# A two-helix minibinder on a DNA-binding protein from Hyphomicrobiales

The target is a DNA-binding protein from Hyphomicrobiales, and the sequence shown may be one domain of it. The surface covered by the binder is mixed. A basic patch lies at one end, a greasy strip runs through the middle, and a loop with acidic residues closes the other end. The structures and the outcomes described here were all computed; no binding was measured.

Target sequence: MKIQAEPPIDLVWGAAEIGKEINRKPRQTFHMLESGLLPARKVGNQWVAERGKLRAFFLGDGEQAA

The binder is a minibinder of 82 residues, and two of its helices make the contacts.

Starting design: SPDSREIRWLKRQIRRVERVINKLLRRLVKLRAQDEEAAANGNHELARALRRRFRRVMRRFDRIADIEERLDRRLERVLARQ

In silico complex, binder last:
């Protein structure tokens, strides 16, 4: 049996996909992204965030147990 | 027309709600930064207190965002009648 060492980098592209990851609707997500609240950055016309950082952001709030 | 008056009213309400949303988001950004600073300085009691306050403000933001969504949907319906 083989044990995987590390998962690959896992990016979430686009405000809509980021919203799905954090269980928030598109308009709400847009507000959060534009304010700089979320661990995301804008690349060209698209928002991008690392899935692990998005999850860690909300795990600190106790929303999801790992 | 009645639709024109309703559209102007809805847009006005949405602007008011967005001002509240922006205030809440600025507070959330500040609380997150203060939490991170407290944790980096080893002050984990303060960090936990800031996280609790962050959650309270986040709940308020979520409630106000729900109001904005209802206004958006109403405006969309009125605009679709034109």
């Amino acid at each position: 049996m083989k044990i995987q060492a590390e998962p690959p980098i896992d990016l979430v592209w686009g405000a809509a996909e980021i919203g799905k990851e954090i269980n928030r609707k598109p308009r709400q997500t847009f507000h959060m992204l534009e304010s700089g609240l979320l661990p995301a950055r804008k690349v060209g016309n698209q928002w991008v965030a690392e899935r692990g950082k998005l999850r860690a952001f909300f795990l600190g709030d106790g929303e999801q147990a790992a | 027309s009645p639709d024109s008056r309703e559209i102007r009213w809805l847009k006005r309400q949405i602007r008011r709600v967005e001002r509240v949303i922006n205030k809440l988001l600025r507070r959330l950004v500040k609380l997150r930064a203060q939490d991170e600073e407290a944790a980096a300085n080893g002050n984990h009691e303060l960090a936990r207190a800031l996280r609790r306050r962050f959650r309270r403000v986040m709940r308020r933001f979520d409630r106000i965002a729900d109001i904005e969504e209802r206004l958006d949907r109403r405006l969309e319906r009125v605009l679709a009648r034109q």

On the target, R24, K25 and R27 form the basic patch, with Q28 and H31 beside it. M32, S35, L37 and F57 make up the middle, and G60, D61 and E63 belong to the far loop. In the starting model, the binder's helix 1 set I21, L25, L28 and V29 against H31, M32, S35 and L37. Its helix 2 placed M58 and F61 on M32, while D62, E68, E69 and D72 faced the basic patch. This was the first working design.

Trial 1. The replacement R32L, on helix 1, brought a plain predicted loss, so the working design stayed as it was. R32 had lain against the target's F57, and L32 still did. The lost positive charge is a possible reason, since the greasy contact itself survived.

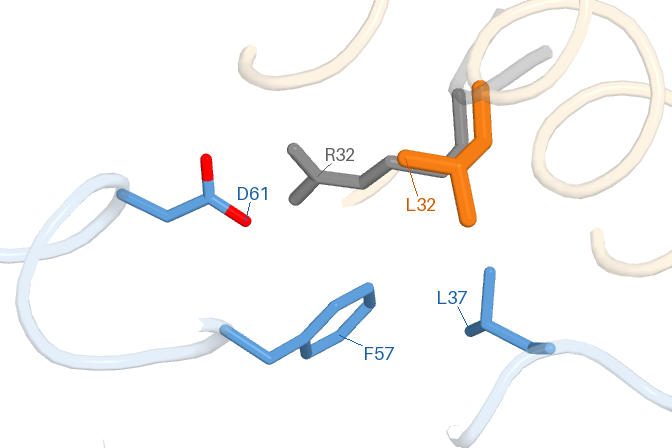
Close-up of R32L, with the old side chain in gray, the new one in orange and the target's L37, F57 and D61 in blue. These views use one predicted model apiece and draw its polar contacts as dashes; the discussion ignores those that don't recur across predictions.

Trial 2. Three replacements were made together, E18Q on helix 1 with F54I and F61L on helix 2, and the result was a large predicted loss. The working design was kept. E18 had formed a salt bridge with the target's R27 and touched H31, F54 had rested on L37 and D61, and F61 had covered Q28 and M32. The new model gave no dependable placement for any of the three. Lost charge and lost aromatic surface may both have mattered, but the trial cannot separate them.

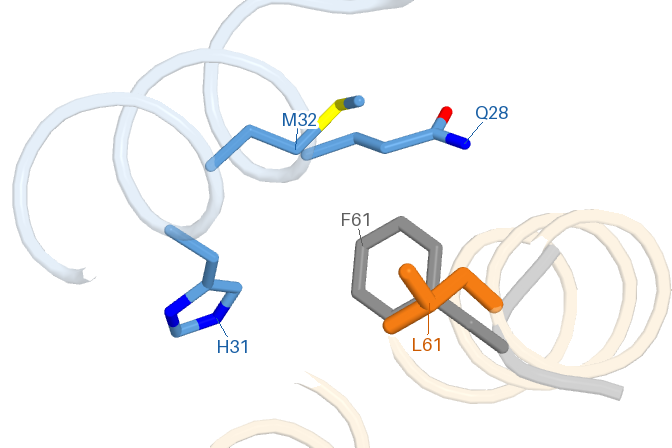
Close-up of F61L, with the variant laid onto the earlier design's pose, near the target's Q28, H31 and M32.

Trial 3. E68Q, on helix 2, gave a plain predicted loss, and the starting design remained the working design. E68 had paired its negative charge with the target's R27 and hydrogen-bonded to H31. Q68 kept the hydrogen bond but lost the contact with R27. Glutamine is close to glutamate in size but carries no charge, so the missing charge is a possible reason.

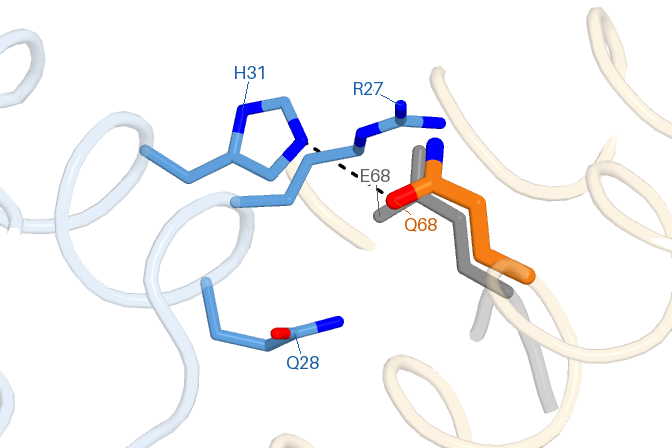
Close-up of E68Q beside the target's R27, Q28 and H31.

Trial 4. E18D, F61L and E68Q were tried as a set, and a large predicted loss followed, leaving the working design unchanged. E18 and E68 had both paired with the target's R27, while F61 had covered Q28 and M32. None of the new side chains could be placed reliably. Leucine's smaller, non-aromatic surface may have contributed, but the loss belongs to the set.

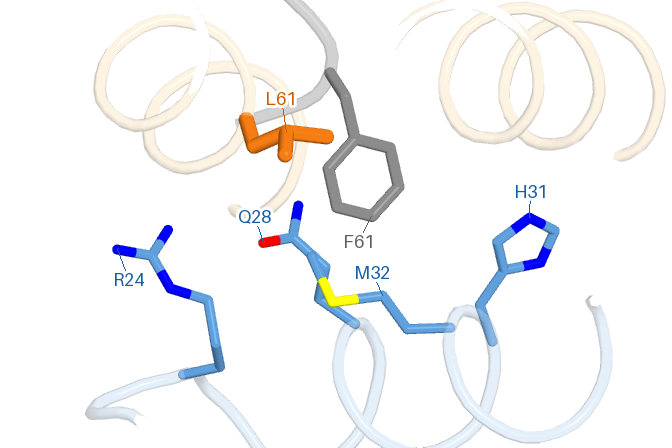
Close-up of F61L with the target's R24, Q28, H31 and M32.

Trial 5. R32Q on helix 1 was combined with F54A and D62L on helix 2. The outcome was again a large predicted loss, and the working design did not change. R32 had touched the target's F57, F54 had covered L37 and D61, and D62 had formed a salt bridge with R24 and a hydrogen bond to Q28. The model offered no trustworthy position for the replacements. Leucine cannot pair with a basic residue, which may be part of the reason, though all three changes are entangled.

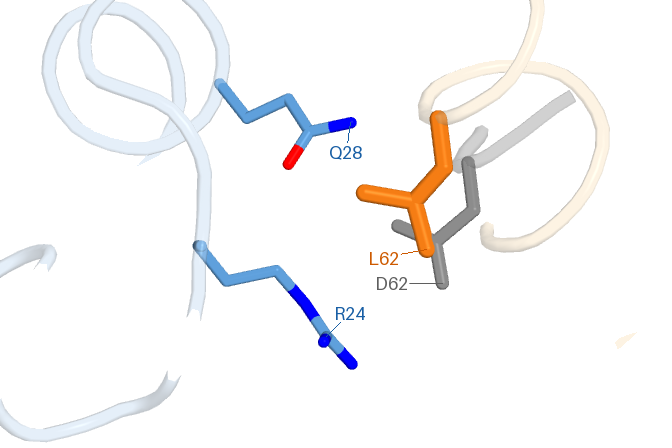
Close-up of D62L facing the target's R24 and Q28.

Trial 6. R55H, on helix 2, produced no predicted change, and the starting design was retained. The side chain of R55 had hydrogen-bonded to the backbone of the target's D61. H55 rested on the neighboring G60 instead. Elsewhere, the binder's M58 gained contact with F58, while its R73 came near the like-charged K25. These small shifts may have offset one another.

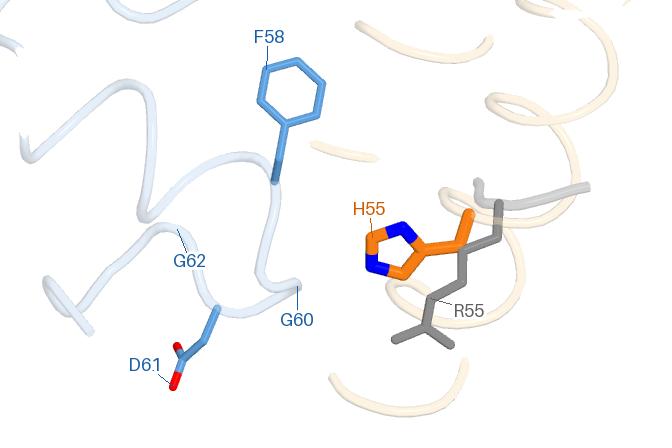
Close-up of R55H at the target's F58, G60, D61 and G62.

Trial 7. R55D and E68P, both on helix 2, were made together, with no predicted change overall, so the working design stood. D55 made no lasting contact with the target, where R55 had held the backbone of D61. P68 still touched R27 but lost the salt bridge there and the hydrogen bond to H31. The binder's F54 also lost its contact with D61. The contacts do not explain why so little changed, and the result weakens any simple account of position 68 based on charge alone.

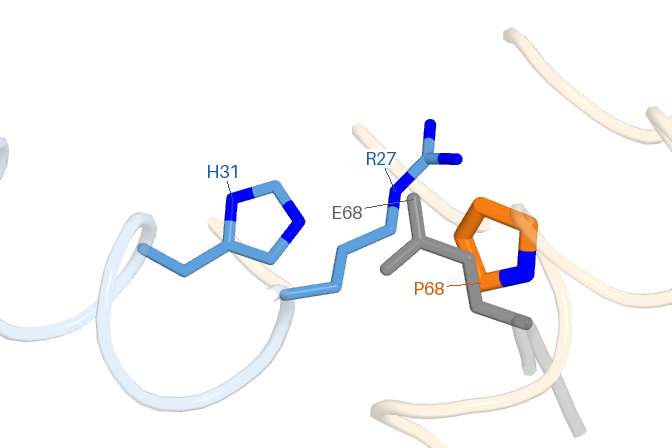
Close-up of E68P next to the target's R27 and H31.

Trial 8. L25F, on helix 1, caused a large predicted loss, and the working design was kept. L25 had sat among the target's H31, M32 and S35, in the middle of the interface. No reliable placement emerged for F25. Phenylalanine is bulkier than leucine, so a shortage of room is a reasonable inference.

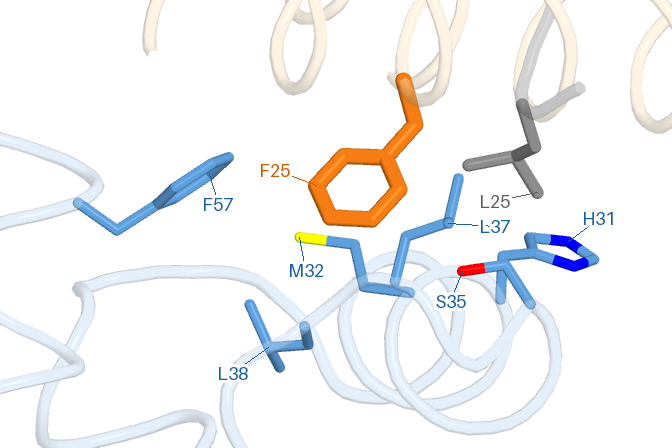
Close-up of L25F among the target's H31, M32, S35, L37, L38 and F57.

Trial 9. At the same position, L25Q also led to a large predicted loss; the starting design was still the working design. Glutamine took the place of a greasy side chain that had touched H31, M32 and S35, and the model did not settle on a position for it. Here the likely reason is polarity, because glutamine is poorly suited to a greasy contact.

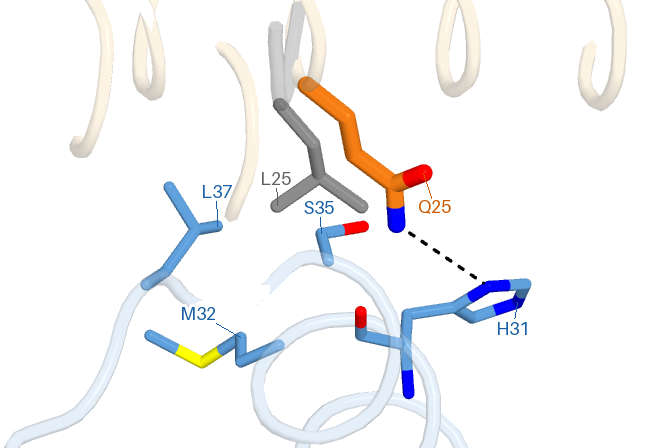
Close-up of L25Q with the target's H31, M32, S35 and L37.

Trial 10. D62R, on helix 2, met with a large predicted loss, and nothing was carried forward. D62 had formed a salt bridge with the target's R24 and a hydrogen bond to Q28. The replacement reversed the charge, and R62 had no dependable placement. Repulsion between like charges at R24 is the probable reason.

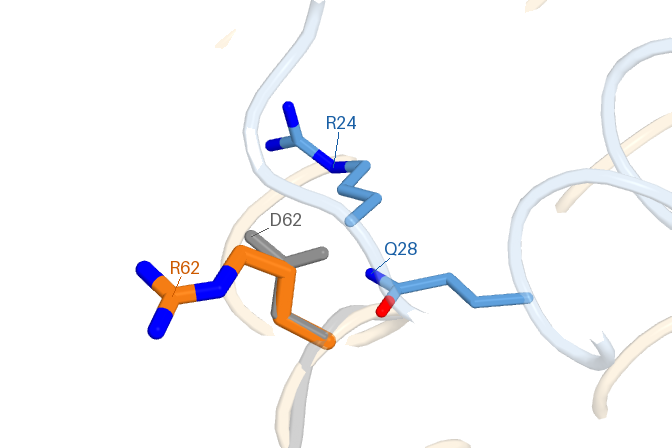
Close-up of D62R, with the variant laid onto the earlier design's pose, facing the target's R24 and Q28.

Trial 11. E18H and I21Q on helix 1 were joined with D62Q on helix 2, and the three together gave a large predicted loss. The working design remained the starting one. E18 had paired with the target's R27 and touched H31, I21 had also lain on H31, and D62 had bridged to R24 and bonded to Q28. All three new side chains lacked a reliable position. Two negative charges had gone from beside a basic patch, a possible reason that still does not single out one replacement.

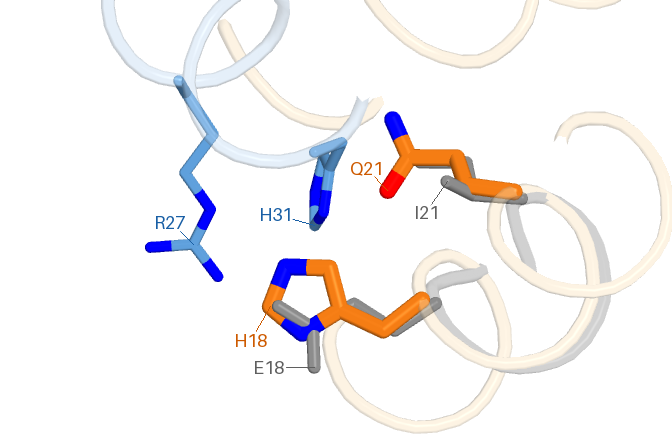
Close-up of E18H and I21Q, with the variant laid onto the earlier design's pose, near the target's R27 and H31.

Trial 12. D35H, on helix 1, earned a predicted gain, and the design carrying H35 became the working design. Neither D35 nor H35 made a lasting contact with the target, so the contacts do not explain the gain. One tentative reading is that removing a negative charge helped near the target's acidic loop.

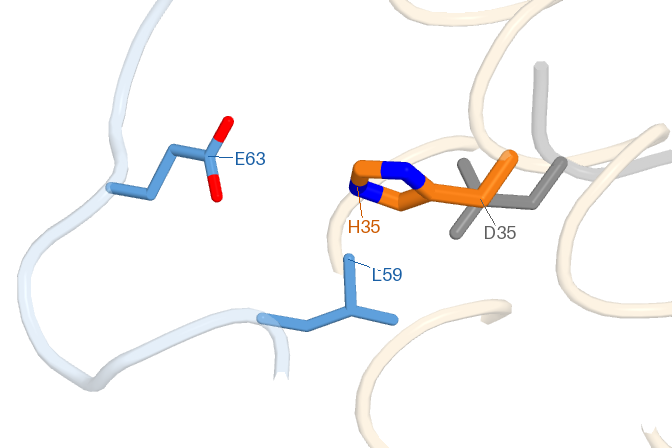
Close-up of D35H near the target's L59 and E63.

Trial 13. E68D and D72H, both on helix 2, were added to the working design and gave a further predicted gain, so both were carried forward. D68 kept the hydrogen bond to the target's H31 but not the salt bridge with R27. H72 replaced D72's salt bridge with a hydrogen bond to R27. The binder's E69 and E76 now paired with R27, while E18 lost its pairing there and D66 lost one with K25. A better sharing of charge around R27 may be the reason, but the two replacements were not tested apart.

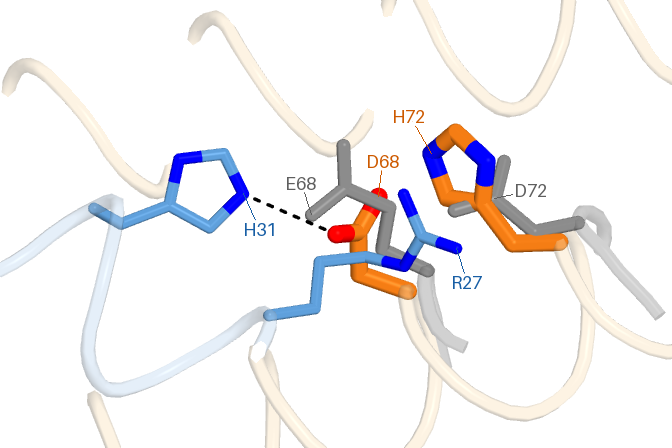
Close-up of E68D and D72H around the target's R27 and H31.

Trial 14. F61L and D62S, neighbors on helix 2, brought a large predicted loss, and the working design from trial 13 was kept. F61 had covered the target's Q28 and M32, and L61 only grazed them. S62 kept a hydrogen bond to R24 but lost the salt bridge and the bond to Q28. The binder's D68 also lost its bond to H31. Less aromatic surface and a missing negative charge both fit the result, in unknown proportion.

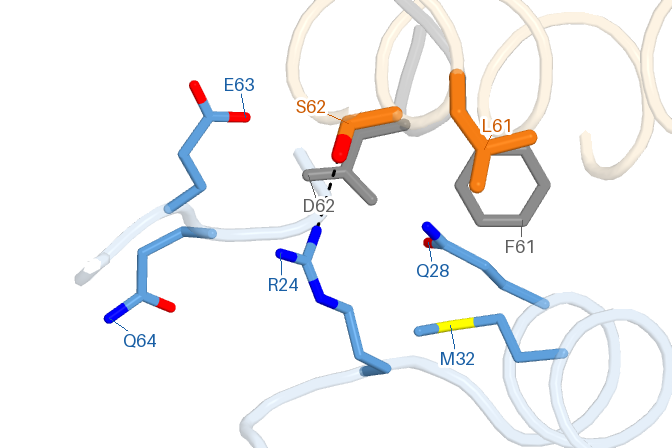
Close-up of F61L and D62S at the target's R24, Q28, M32, E63 and Q64.

Trial 15. L28W on helix 1 was combined with D68F and E69D on helix 2. This too was a large predicted loss, and the working design was unchanged. L28 had rested on the target's L37, D68 had hydrogen-bonded to H31, and E69 had touched K25 and paired with R27. No replacement had a dependable placement. Both aromatic side chains are much larger than those they replaced, so crowding is possible, but no single change can be blamed.

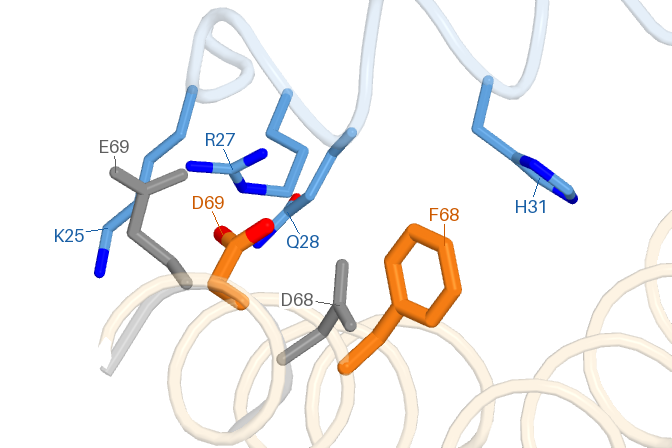
Close-up of D68F and E69D beside the target's K25, R27, Q28 and H31.

Trial 16. R32K on helix 1, with R51M and E69D on helix 2, gave a predicted gain, and all three entered the working design. K32 kept R32's contact with the target's F57 and the hydrogen bond to its backbone. M51 rested on G60, where R51 had hydrogen-bonded to the backbone. D69 paired with both K25 and R27, and the binder's H35 now touched G60 and D61 and bonded to the backbone of D61. Keeping a positive charge at 32 and a negative one at 69 may have helped, though the credit is shared. The result also makes E69D an unlikely sole cause of the loss in trial 15.

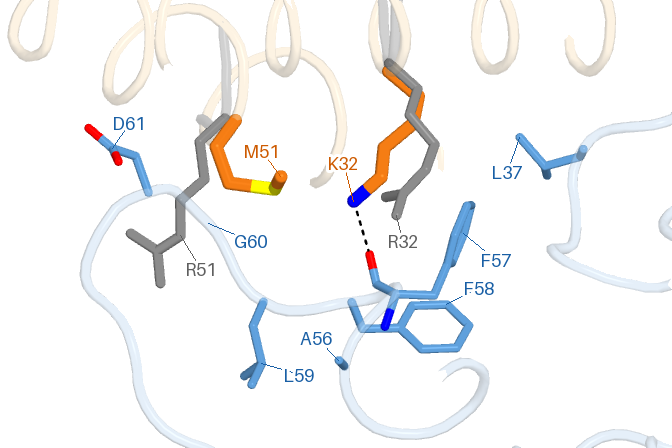
Close-up of R32K and R51M along the target's L37, A56, F57, F58, L59, G60 and D61.

Trial 17. D62F, on helix 2, resulted in a large predicted loss, and the working design from trial 16 stood. D62 had again paired with the target's R24 and bonded to Q28, and the model found no reliable position for F62. An uncharged aromatic side chain cannot replace that salt bridge, which is the likeliest reason.

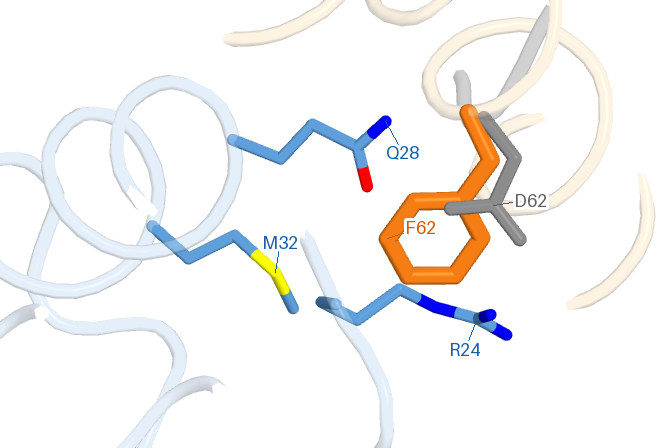
Close-up of D62F with the target's R24, Q28 and M32.

The best design overall was therefore the one from trial 16, which carries R32K, D35H, R51M, E68D, E69D and D72H. It was predicted to be far better than the start.

Final design: SPDSREIRWLKRQIRRVERVINKLLRRLVKLKAQHEEAAANGNHELARALMRRFRRVMRRFDRIADIDDRLHRRLERVLARQ

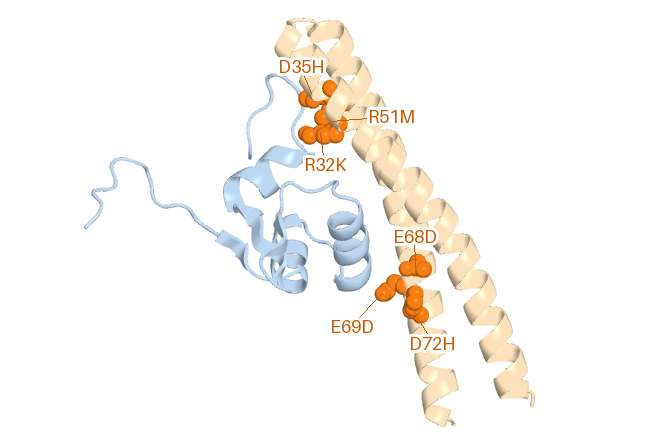
The whole final complex, with the target in pale blue, the binder in pale orange and the side chains that differ from the start as orange spheres.

## What this target wants from a binder

The predictions favor a binder that matches each part of this mixed surface. Facing the target's R24 and Q28, position 62 should keep its aspartate. Arginine and phenylalanine each failed there alone, and leucine, glutamine and serine failed in combinations. Around K25 and R27, acidic side chains at 69 and 76 suit the final model, with histidine at 72. Position 68 is less clear: E68Q alone was worse, aspartate came with a gain shared with D72H, and proline sat in a pair that changed nothing.

In the greasy middle, position 25 calls for leucine, since both a bulkier aromatic and a polar side chain were predicted to be much worse. Phenylalanine at 61 is the safer choice over M32 and Q28, although leucine was tried there only alongside other changes. Position 32, beside F57, seems to want a positive charge. Leucine alone was worse, glutamine failed within a set, and lysine belonged to a set that gained.

Toward the loop with D61 and E63, histidine at 35 is preferred to aspartate, and methionine at 51 is acceptable within the final combination. Position 55 looks tolerant. The main things to avoid are removing the negative charge at 62 and altering the size or greasy character of the side chain at 25.